The target was a type II toxin-antitoxin system PemK/MazF family toxin from an archaeon.

Target sequence: MIIMSKPKFVEGDIVYCHLPKKEKAEFMENKLSLLLIKRSYGNFNVCRITKKLWKGVLTFKITNEDLEEGKLKAIPSYVVLEDIFTVNERRFSKRKKGKLKENVLDKIKEEIRKSIV

Starting antibody Fv, numbered sequentially along each chain: VH: DVKLVESGGGLVKLGGSLKLSCAASGFTFSVYPMSWVRQTPEKRLELVAVINGYANKTYYPDTVKGRFTISRDNAQNTLYLQMSSLKSEDTALYYCARKEVLKGRAFDYWGQGTTLTVSS VL: DVVMTQTPLSLPVSLGDQASISCRSSQSIDESIPFSGLHWYLQKPGQSPKLLIYKISNRFSGVPDRFSGSGSGTDFTLKISRVEAEDLGVYFCSQTIQLPITFGGGTKLEIK

The two are predicted to dock like this:
Amino acid sequence: MIIMSKPKFVEGDIVYCHLPKKEKAEFMENKLSLLLIKRSYGNFNVCRITKKLWKGVLTFKITNEDLEEGKLKAIPSYVVLEDIFTVNERRFSKRKKGKLKENVLDKIKEEIRKSIV
Amino acid sequence: DVKLVESGGGLVKLGGSLKLSCAASGFTFSVYPMSWVRQTPEKRLELVAVINGYANKTYYPDTVKGRFTISRDNAQNTLYLQMSSLKSEDTALYYCARKEVLKGRAFDYWGQGTTLTVSS
Amino acid sequence: DVVMTQTPLSLPVSLGDQASISCRSSQSIDESIPFSGLHWYLQKPGQSPKLLIYKISNRFSGVPDRFSGSGSGTDFTLKISRVEAEDLGVYFCSQTIQLPITFGGGTKLEIK
Repeated sequence: MIIMSKPKFVEGDIVYCHLPKKEKAEFMENKLSLLLIKRSYGNFNVCRITKKLWKGVLTFKITNEDLEEGKLKAIPSYVVLEDIFTVNERRFSKRKKGKLKENVLDKIKEEIRKSIV
Repeated sequence: DVKLVESGGGLVKLGGSLKLSCAASGFTFSVYPMSWVRQTPEKRLELVAVINGYANKTYYPDTVKGRFTISRDNAQNTLYLQMSSLKSEDTALYYCARKEVLKGRAFDYWGQGTTLTVSS
Repeated sequence: DVVMTQTPLSLPVSLGDQASISCRSSQSIDESIPFSGLHWYLQKPGQSPKLLIYKISNRFSGVPDRFSGSGSGTDFTLKISRVEAEDLGVYFCSQTIQLPITFGGGTKLEIK
């Protein structure tokens, strides 16, 4: 017997979550993040969203026109594609802050495909 | 339908050179990282080379590094492998394969292969 | 390099049997590494390899549900619930947690 429930979070959602720092058992607290790829057991690969454009860092520019739901405070904002984290949905903010349009999410995934080996 | 067709294989002397080609169709070629994977006479599968969609990053295992060059022409939907300083252990069936990053970098489509035989 | 070890090397079966193929990696397959995993390929006689299962347990498009993958850490299993004639061939596991991507030595599924 298969029992199916509606998912709380899906790819393209924008949430706040804590992101681990690589060098220490520390966290970047309460960072705006894009849910990129759903993994097993409620885990997601997530990208940080930042208002700052960092030189030499692979990013994808977004504005409010790219959102299906919600609003960005900083326009433009940048999805950081070089640092991808795995975060369990239990650690997401209770309410999502927004959601990217599906075609924009697809463009982000395409950029990732083009960039790595 | 995704289609990959390798060509250019043949018989080459030790120390010789050969260039393989792979014609791609049925997908947006420039978006996907591409690889050469070979199958030895013992049927073992080995990565030979990888190139990203932008063609600005490559990877070679130590067994071929410095002797083989992977390249691509995104306008012509063609992947290449330039091989030089060929050794007997390079004898294999060479496959062109597409990497799907979003499926964990699995090789989701393969060609039929082209055979390289290196003779003394 | 991550060494992938498959057992058995040859697996004779009767049609309709359940089959189970083991793959062991020399390093743990860390599921938190983005864009990585443990994958299974089938090479039917006279054909090129084809993707069967990606990221441990996900069936590729067109793969029947009689195929299932499982495992964690260093130990992985491919199961076929009821073997059909079209399932015969050589099964390879492969890891993509680090370069170079490496493959197991293969398991030949054949009729008794």

All structures here were predicted, and every outcome was computed from their interfaces rather than measured.

The first trial applied heavy-chain L102D+R105Y and light-chain E31Q to the starting design, the initial reference. L102 had packed against target I37, K109 and R113, while R105 and E31 had hydrogen-bonded to target V117 and R39, respectively. The result was a predicted loss. D102 formed salt bridges with target K109 and R113 but left I37, Y105 lay against I116 without the V117 bond, and Q31 shifted to S40. The new charge pairs apparently did not repay the lost packing and hydrogen bonds.

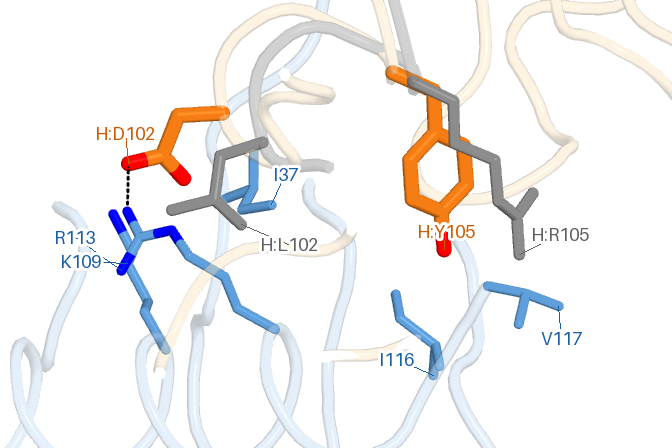
Heavy-chain L102D+R105Y near target I37, K109, R113, I116 and V117, with old side chains gray, new ones orange and target residues blue. The close-ups each come from a single predicted structure, whose polar contacts are dashed; the text goes by what most predictions agree on, which may be fewer bonds.

Trial 2 combined heavy-chain V31W+V50W with light-chain P34Y. V31 had touched target E110, R113 and K114, V50 had met V117, and P34 had met I84. The variant was expected to be a much weaker binder. No reliable pose emerged, possibly because large rings crowded sites fitted to compact residues.

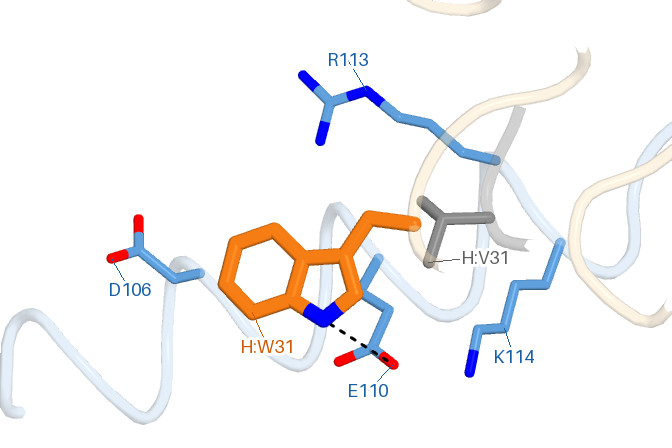
Heavy-chain V31W beside target D106, E110, R113 and K114.

Trial 3 introduced heavy-chain I51T and light-chain S32Y+L99N. I51 and L99 had only grazed target V117, and the backbone of S32 had bonded to T86. The score was essentially unchanged, so the reference stayed. Y32 kept that bond and added packing on target T86 and a hydrogen bond to N43, while T51 and N99 contributed little contact. Extra contacts did not necessarily mean a better design.

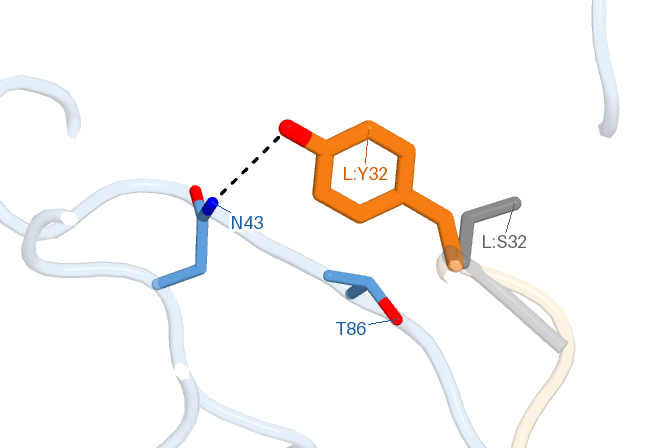
Light-chain S32Y with target N43 and T86.

In trial 4, heavy-chain V50W+I51L accompanied light-chain F35K. V50 and, marginally, I51 had touched target V117, while F35 had rested on I37, I84, I112 and I116. A large predicted loss followed, with no dependable pose. Placing a charge on that hydrophobic patch was a plausible cause, although W50 had also been present in trial 2.

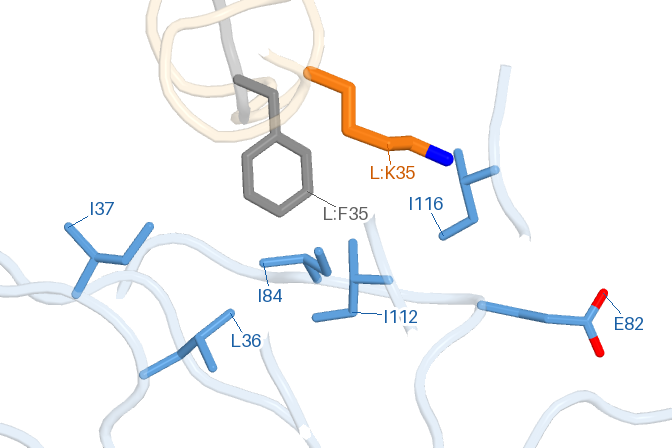
Light-chain F35K among target L36, I37, E82, I84, I112 and I116.

Trial 5 tested heavy-chain V31S+Y54N and light-chain P34L. V31 had lain against target E110 and R113, Y54 had hydrogen-bonded to E111 and covered E111, K114 and S115, and P34 had touched I84. The variant scored about level with the reference, which was retained. S31 bonded to target E110, N54 held K114 but released E111 and S115, and L34 added I37 and N45. These exchanges may have cancelled out.

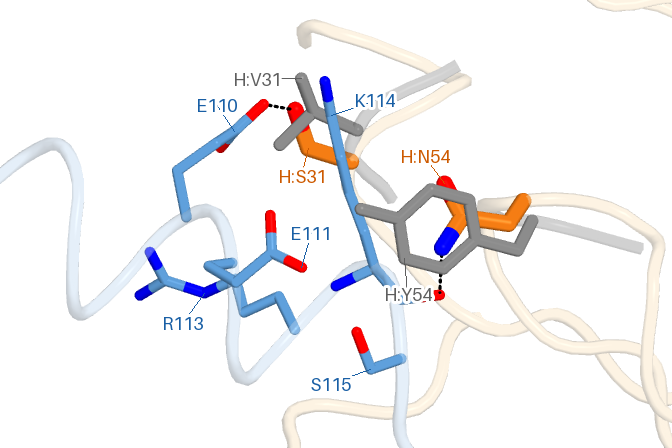
Heavy-chain V31S+Y54N along target E110, E111, R113, K114 and S115.

Heavy-chain K99L+L102M and light-chain S57H made up trial 6. K99 had brushed target V117, L102 had packed on I37, K109 and R113, and S57 had lacked a steady partner. The variant was superior by the score and became the reference. M102 additionally reached target I112, H57 lightly touched S40 and Y41, and L99 made no consistent contact. Fuller packing or removal of a charge near the interface might have helped, but the effects could not be separated.

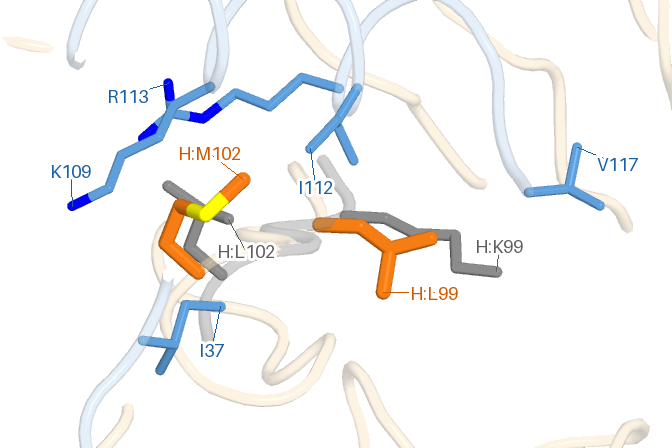
Heavy-chain K99L+L102M near target I37, K109, I112, R113 and V117.

Trial 7 paired the heavy-chain reversion M102L with light-chain E31D. M102 had contacted target I37, K109, I112 and R113, and the backbone of E31 had bonded to R39. This gave a predicted gain, and both mutations were carried forward. L102 gave up target I112 but bonded to R39 through its backbone, D31 had no steady contact, and light-chain P34 and K55 gained packing on target N45 and R39, respectively. The neighboring loops may have settled more favorably. Methionine was evidently not needed to stay ahead of the start.

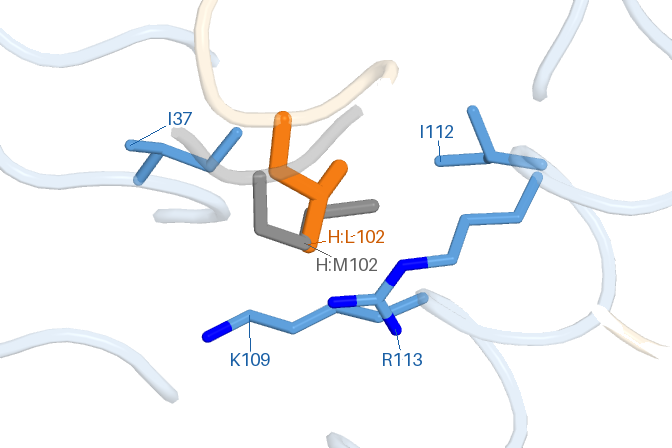
Heavy-chain M102L with target I37, K109, I112 and R113.

Trial 8 changed the heavy chain alone, with V50F+Y54Q+V101W. V50 had touched target V117, Y54 had engaged E111 and K114, and V101 had packed on R113 and I116. The variant was far inferior by the score. W101 extended to target L36, I37 and I112, and F50 kept V117, but Q54 retained only packing on K114. Heavy-chain V31 and N52 also lost their bonds to the target K114 backbone, suggesting that added bulk had displaced the binder from the helix end.

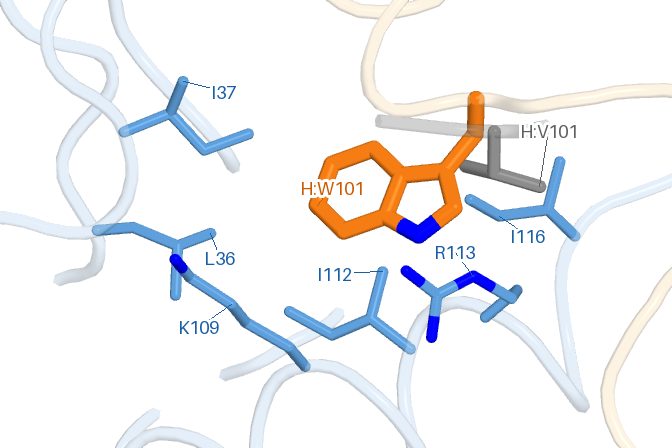
Heavy-chain V101W among target L36, I37, K109, I112, R113 and I116.

Trial 9 brought together heavy-chain L102R and light-chain S32D+F35V. L102 had packed on target I37, K109 and R113, S32 had held T86, and F35 had covered I84, I112 and I116. A far weaker binder was expected, and its placement was uncertain. Arginine could have been repelled by target K109 and R113, and valine was probably too short to span the hydrophobic patch.

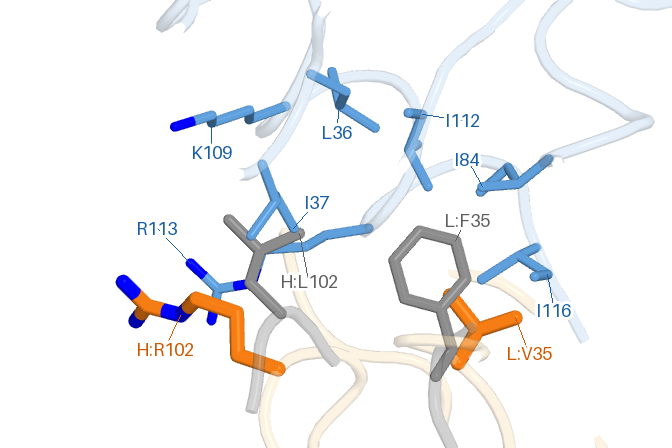
Heavy-chain L102R and light-chain F35V near target L36, I37, I84, K109, I112, R113 and I116.

In trial 10, heavy-chain N52L was joined by light-chain F35H. N52 had bonded to the target K114 backbone and touched V117, and F35 had sat on I84, I112 and I116. The predicted loss was large. L52 kept only target V117, H35 kept only I116, and heavy-chain G53 lost its bond to K114. Leucine could not replace the amide's hydrogen bonding, and the smaller, more polar ring probably suited the isoleucines poorly.

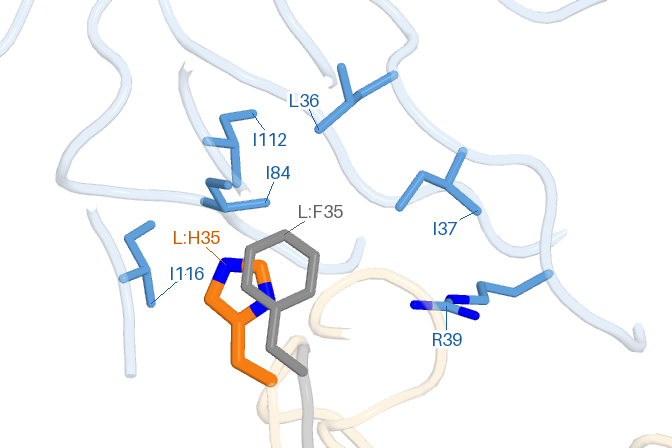
Light-chain F35H facing target L36, I37, R39, I84, I112 and I116.

Trial 11 combined heavy-chain Y54W with light-chain D30P+F35W. Y54 had bonded to and packed on target E111 and K114, F35 had contacted I84, I112 and I116, and D30 had no steady partner. The variant was expected to be a stronger binder and took over as the reference. W54 lost the target E111 hydrogen bond but added packing on L58 and S115, while W35 added L36 and I37. P30 stayed out of contact. The broader rings likely buried more nonpolar surface, though no mutation was tested alone.

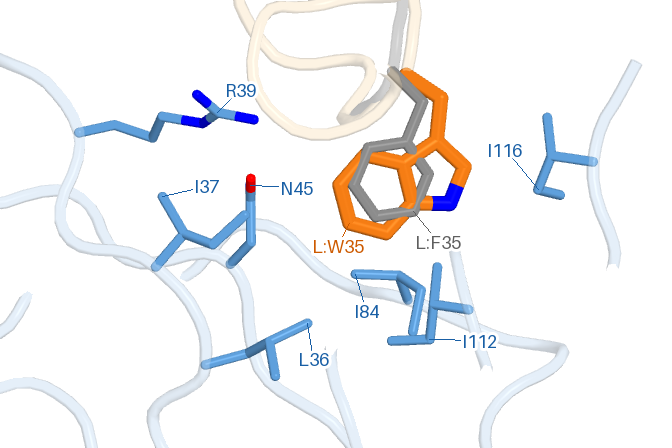
Light-chain F35W with target L36, I37, R39, N45, I84, I112 and I116.

Trial 12 made heavy-chain Y32R+G53L and light-chain S32G. Y32 had packed on target R113, G53 had shared a backbone hydrogen bond with K114, and S32 had held T86. By the score, the variant was greatly inferior, and no pose could be trusted. R32 may have repelled target R113, and L53 may have lacked room beside the helix.

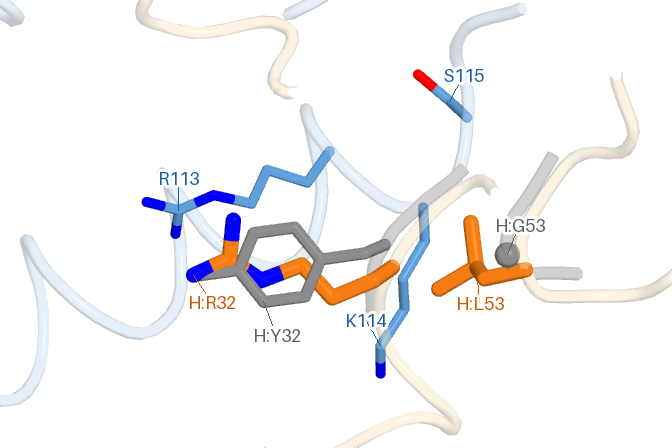
Heavy-chain Y32R+G53L, laid onto the reference pose, near target R113, K114 and S115.

Light-chain P34Y+K55Y formed trial 13. P34 had packed on target N45 and I84 and bonded to R39 through its backbone, while K55 had lain against R39 despite their like charges. The outcome was a large predicted loss. Y55 still packed on target R39, but Y34 merely skimmed E82 and I84, and heavy-chain W54 lost target L58. Since leucine had been tolerated at light-chain position 34, the rigid aromatic ring may have fitted badly, outweighing any relief of repulsion.

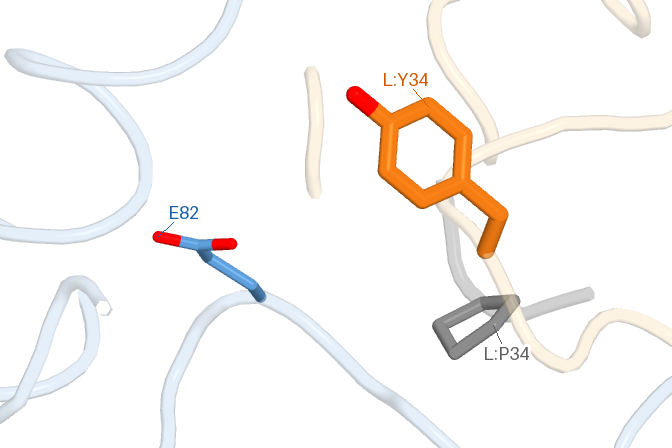
Light-chain P34Y near target E82, with the old binder laid onto the new pose.

Trial 14 used heavy-chain Y32L+G53Q and light-chain H57K. Y32 had touched target R113, G53 had bonded to K114, and H57 had bonded to S40. This design was expected to be a much weaker binder. The pose shifted: L32 kept target R113, K57 lay on Y41, and Q53 hardly reached R113 and K114. Heavy-chain V31 and N52 lost their bonds to target K114 as well, consistent with a side chain at position 53 pushing the loop away.

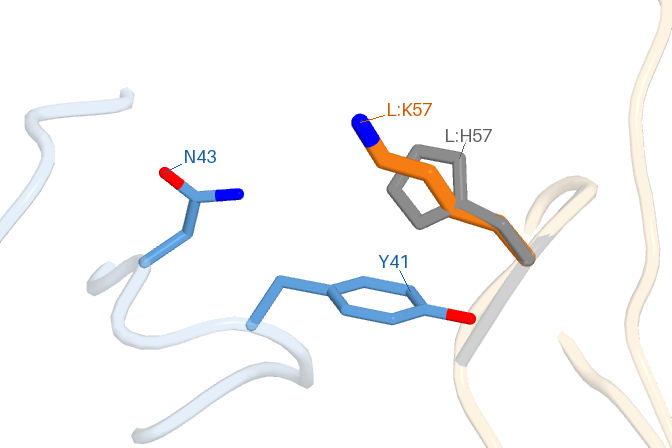
Light-chain H57K near target Y41 and N43, with the old binder laid onto the new pose.

Trial 15 introduced heavy-chain Y32F+E100T+R105S. Y32 had packed on target R113, E100 had formed a salt bridge with it, and R105 had touched I116 and bonded to the V117 backbone. The variant proved far inferior by the score and had no credible pose. Removing two polar anchors seemed a likelier cause than removing the tyrosine hydroxyl.

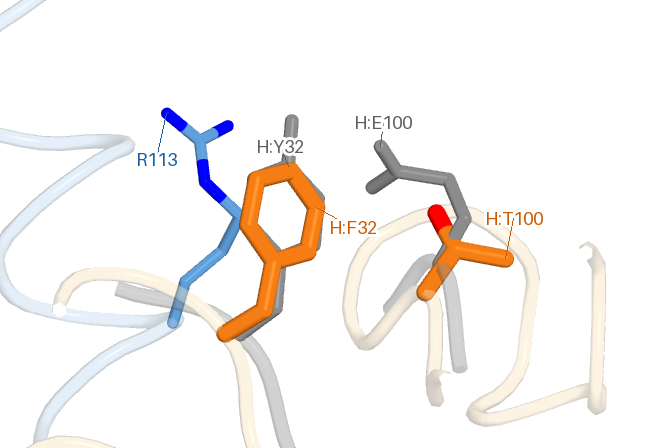
Heavy-chain Y32F+E100T beside target R113.

In trial 16 the mutations were heavy-chain V50I+N52L+V101R. V50 and N52 had touched target V117, N52 had also bonded to the backbone of K114 and S115, and V101 had packed on R113 and I116. A large loss was predicted, with the binding geometry unresolved. L52 again lacked a hydrogen-bonding side chain, and R101 would have brought positive charge close to target R113.

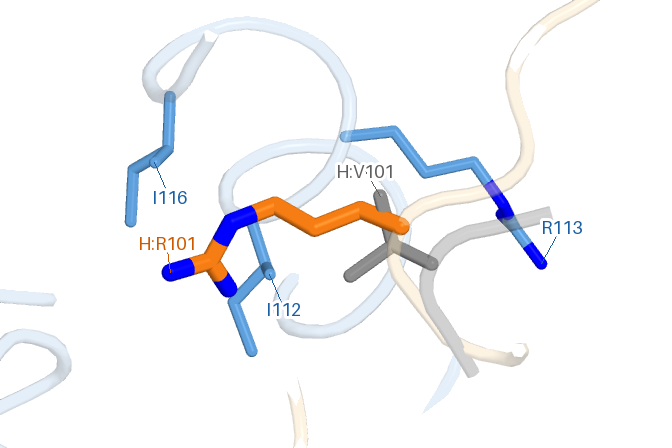
Heavy-chain V101R near target I112, R113 and I116.

Trial 17 applied heavy-chain V31L+G53D+E100P. V31 had packed on target E110 and R113, both V31 and G53 had made backbone bonds to K114, and E100 had paired with R113. The expectation was a far weaker binder, for which no convincing pose was found. Proline removed the salt-bridging group and may have distorted the loop, while aspartate may have crowded the glycine site.

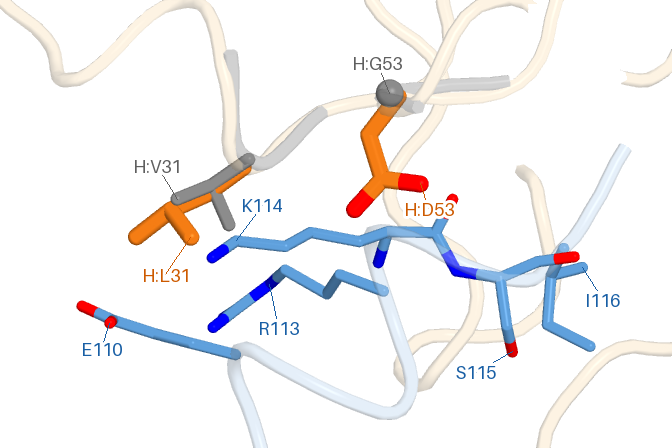
Heavy-chain V31L+G53D, laid onto the reference pose, along target E110, R113, K114, S115 and I116.

The best design was that of trial 11, carrying heavy-chain Y54W+K99L and light-chain D30P+E31D+F35W+S57H. Its interface was confidently modelled, and it was far superior to the start by the score.

Final sequence: VH: DVKLVESGGGLVKLGGSLKLSCAASGFTFSVYPMSWVRQTPEKRLELVAVINGWANKTYYPDTVKGRFTISRDNAQNTLYLQMSSLKSEDTALYYCARLEVLKGRAFDYWGQGTTLTVSS VL: DVVMTQTPLSLPVSLGDQASISCRSSQSIPDSIPWSGLHWYLQKPGQSPKLLIYKIHNRFSGVPDRFSGSGSGTDFTLKISRVEAEDLGVYFCSQTIQLPITFGGGTKLEIK

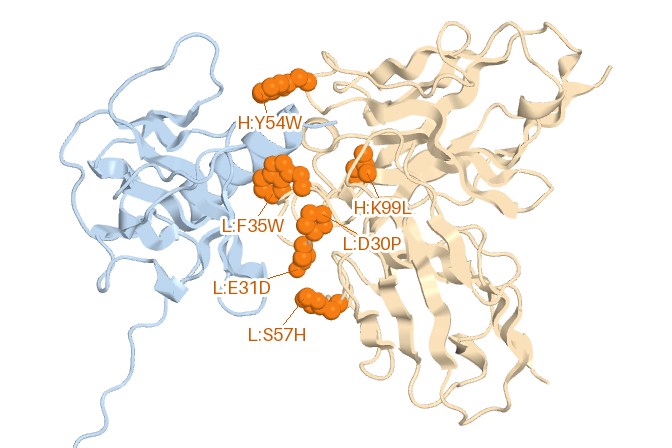
The whole final complex, with the target pale blue, the binder pale orange and side chains that differ from the start as orange spheres.

Although mutations were always tested in groups, the predictions favored a consistent pattern. The target's hydrophobic patch of L36, I37, I84, I112 and I116 suited a large aromatic residue at light-chain 35, and the surface around target L58, E111 and K114 suited tryptophan at heavy-chain 54. Heavy-chain 102 did best with leucine or methionine against target I37, K109 and R113. The end of the target helix called for close hydrogen bonding from heavy-chain N52 and the backbones of V31 and G53. Target R113 was held by heavy-chain E100, Y32 and V101, and target V117 by heavy-chain V50 and R105. Light-chain S32, P34 and H57 lined the edge at target T86, R39 and S40.

The predictions disfavored designs with a charge at heavy-chain 102, arginine beside target R113, larger residues at heavy-chain 31, 50, 53 or 101, tyrosine at light-chain 34, or a small or polar residue at light-chain 35. They favored broader nonpolar coverage only where the hydrogen bonds to the target K114 backbone and the salt bridge to R113 survived.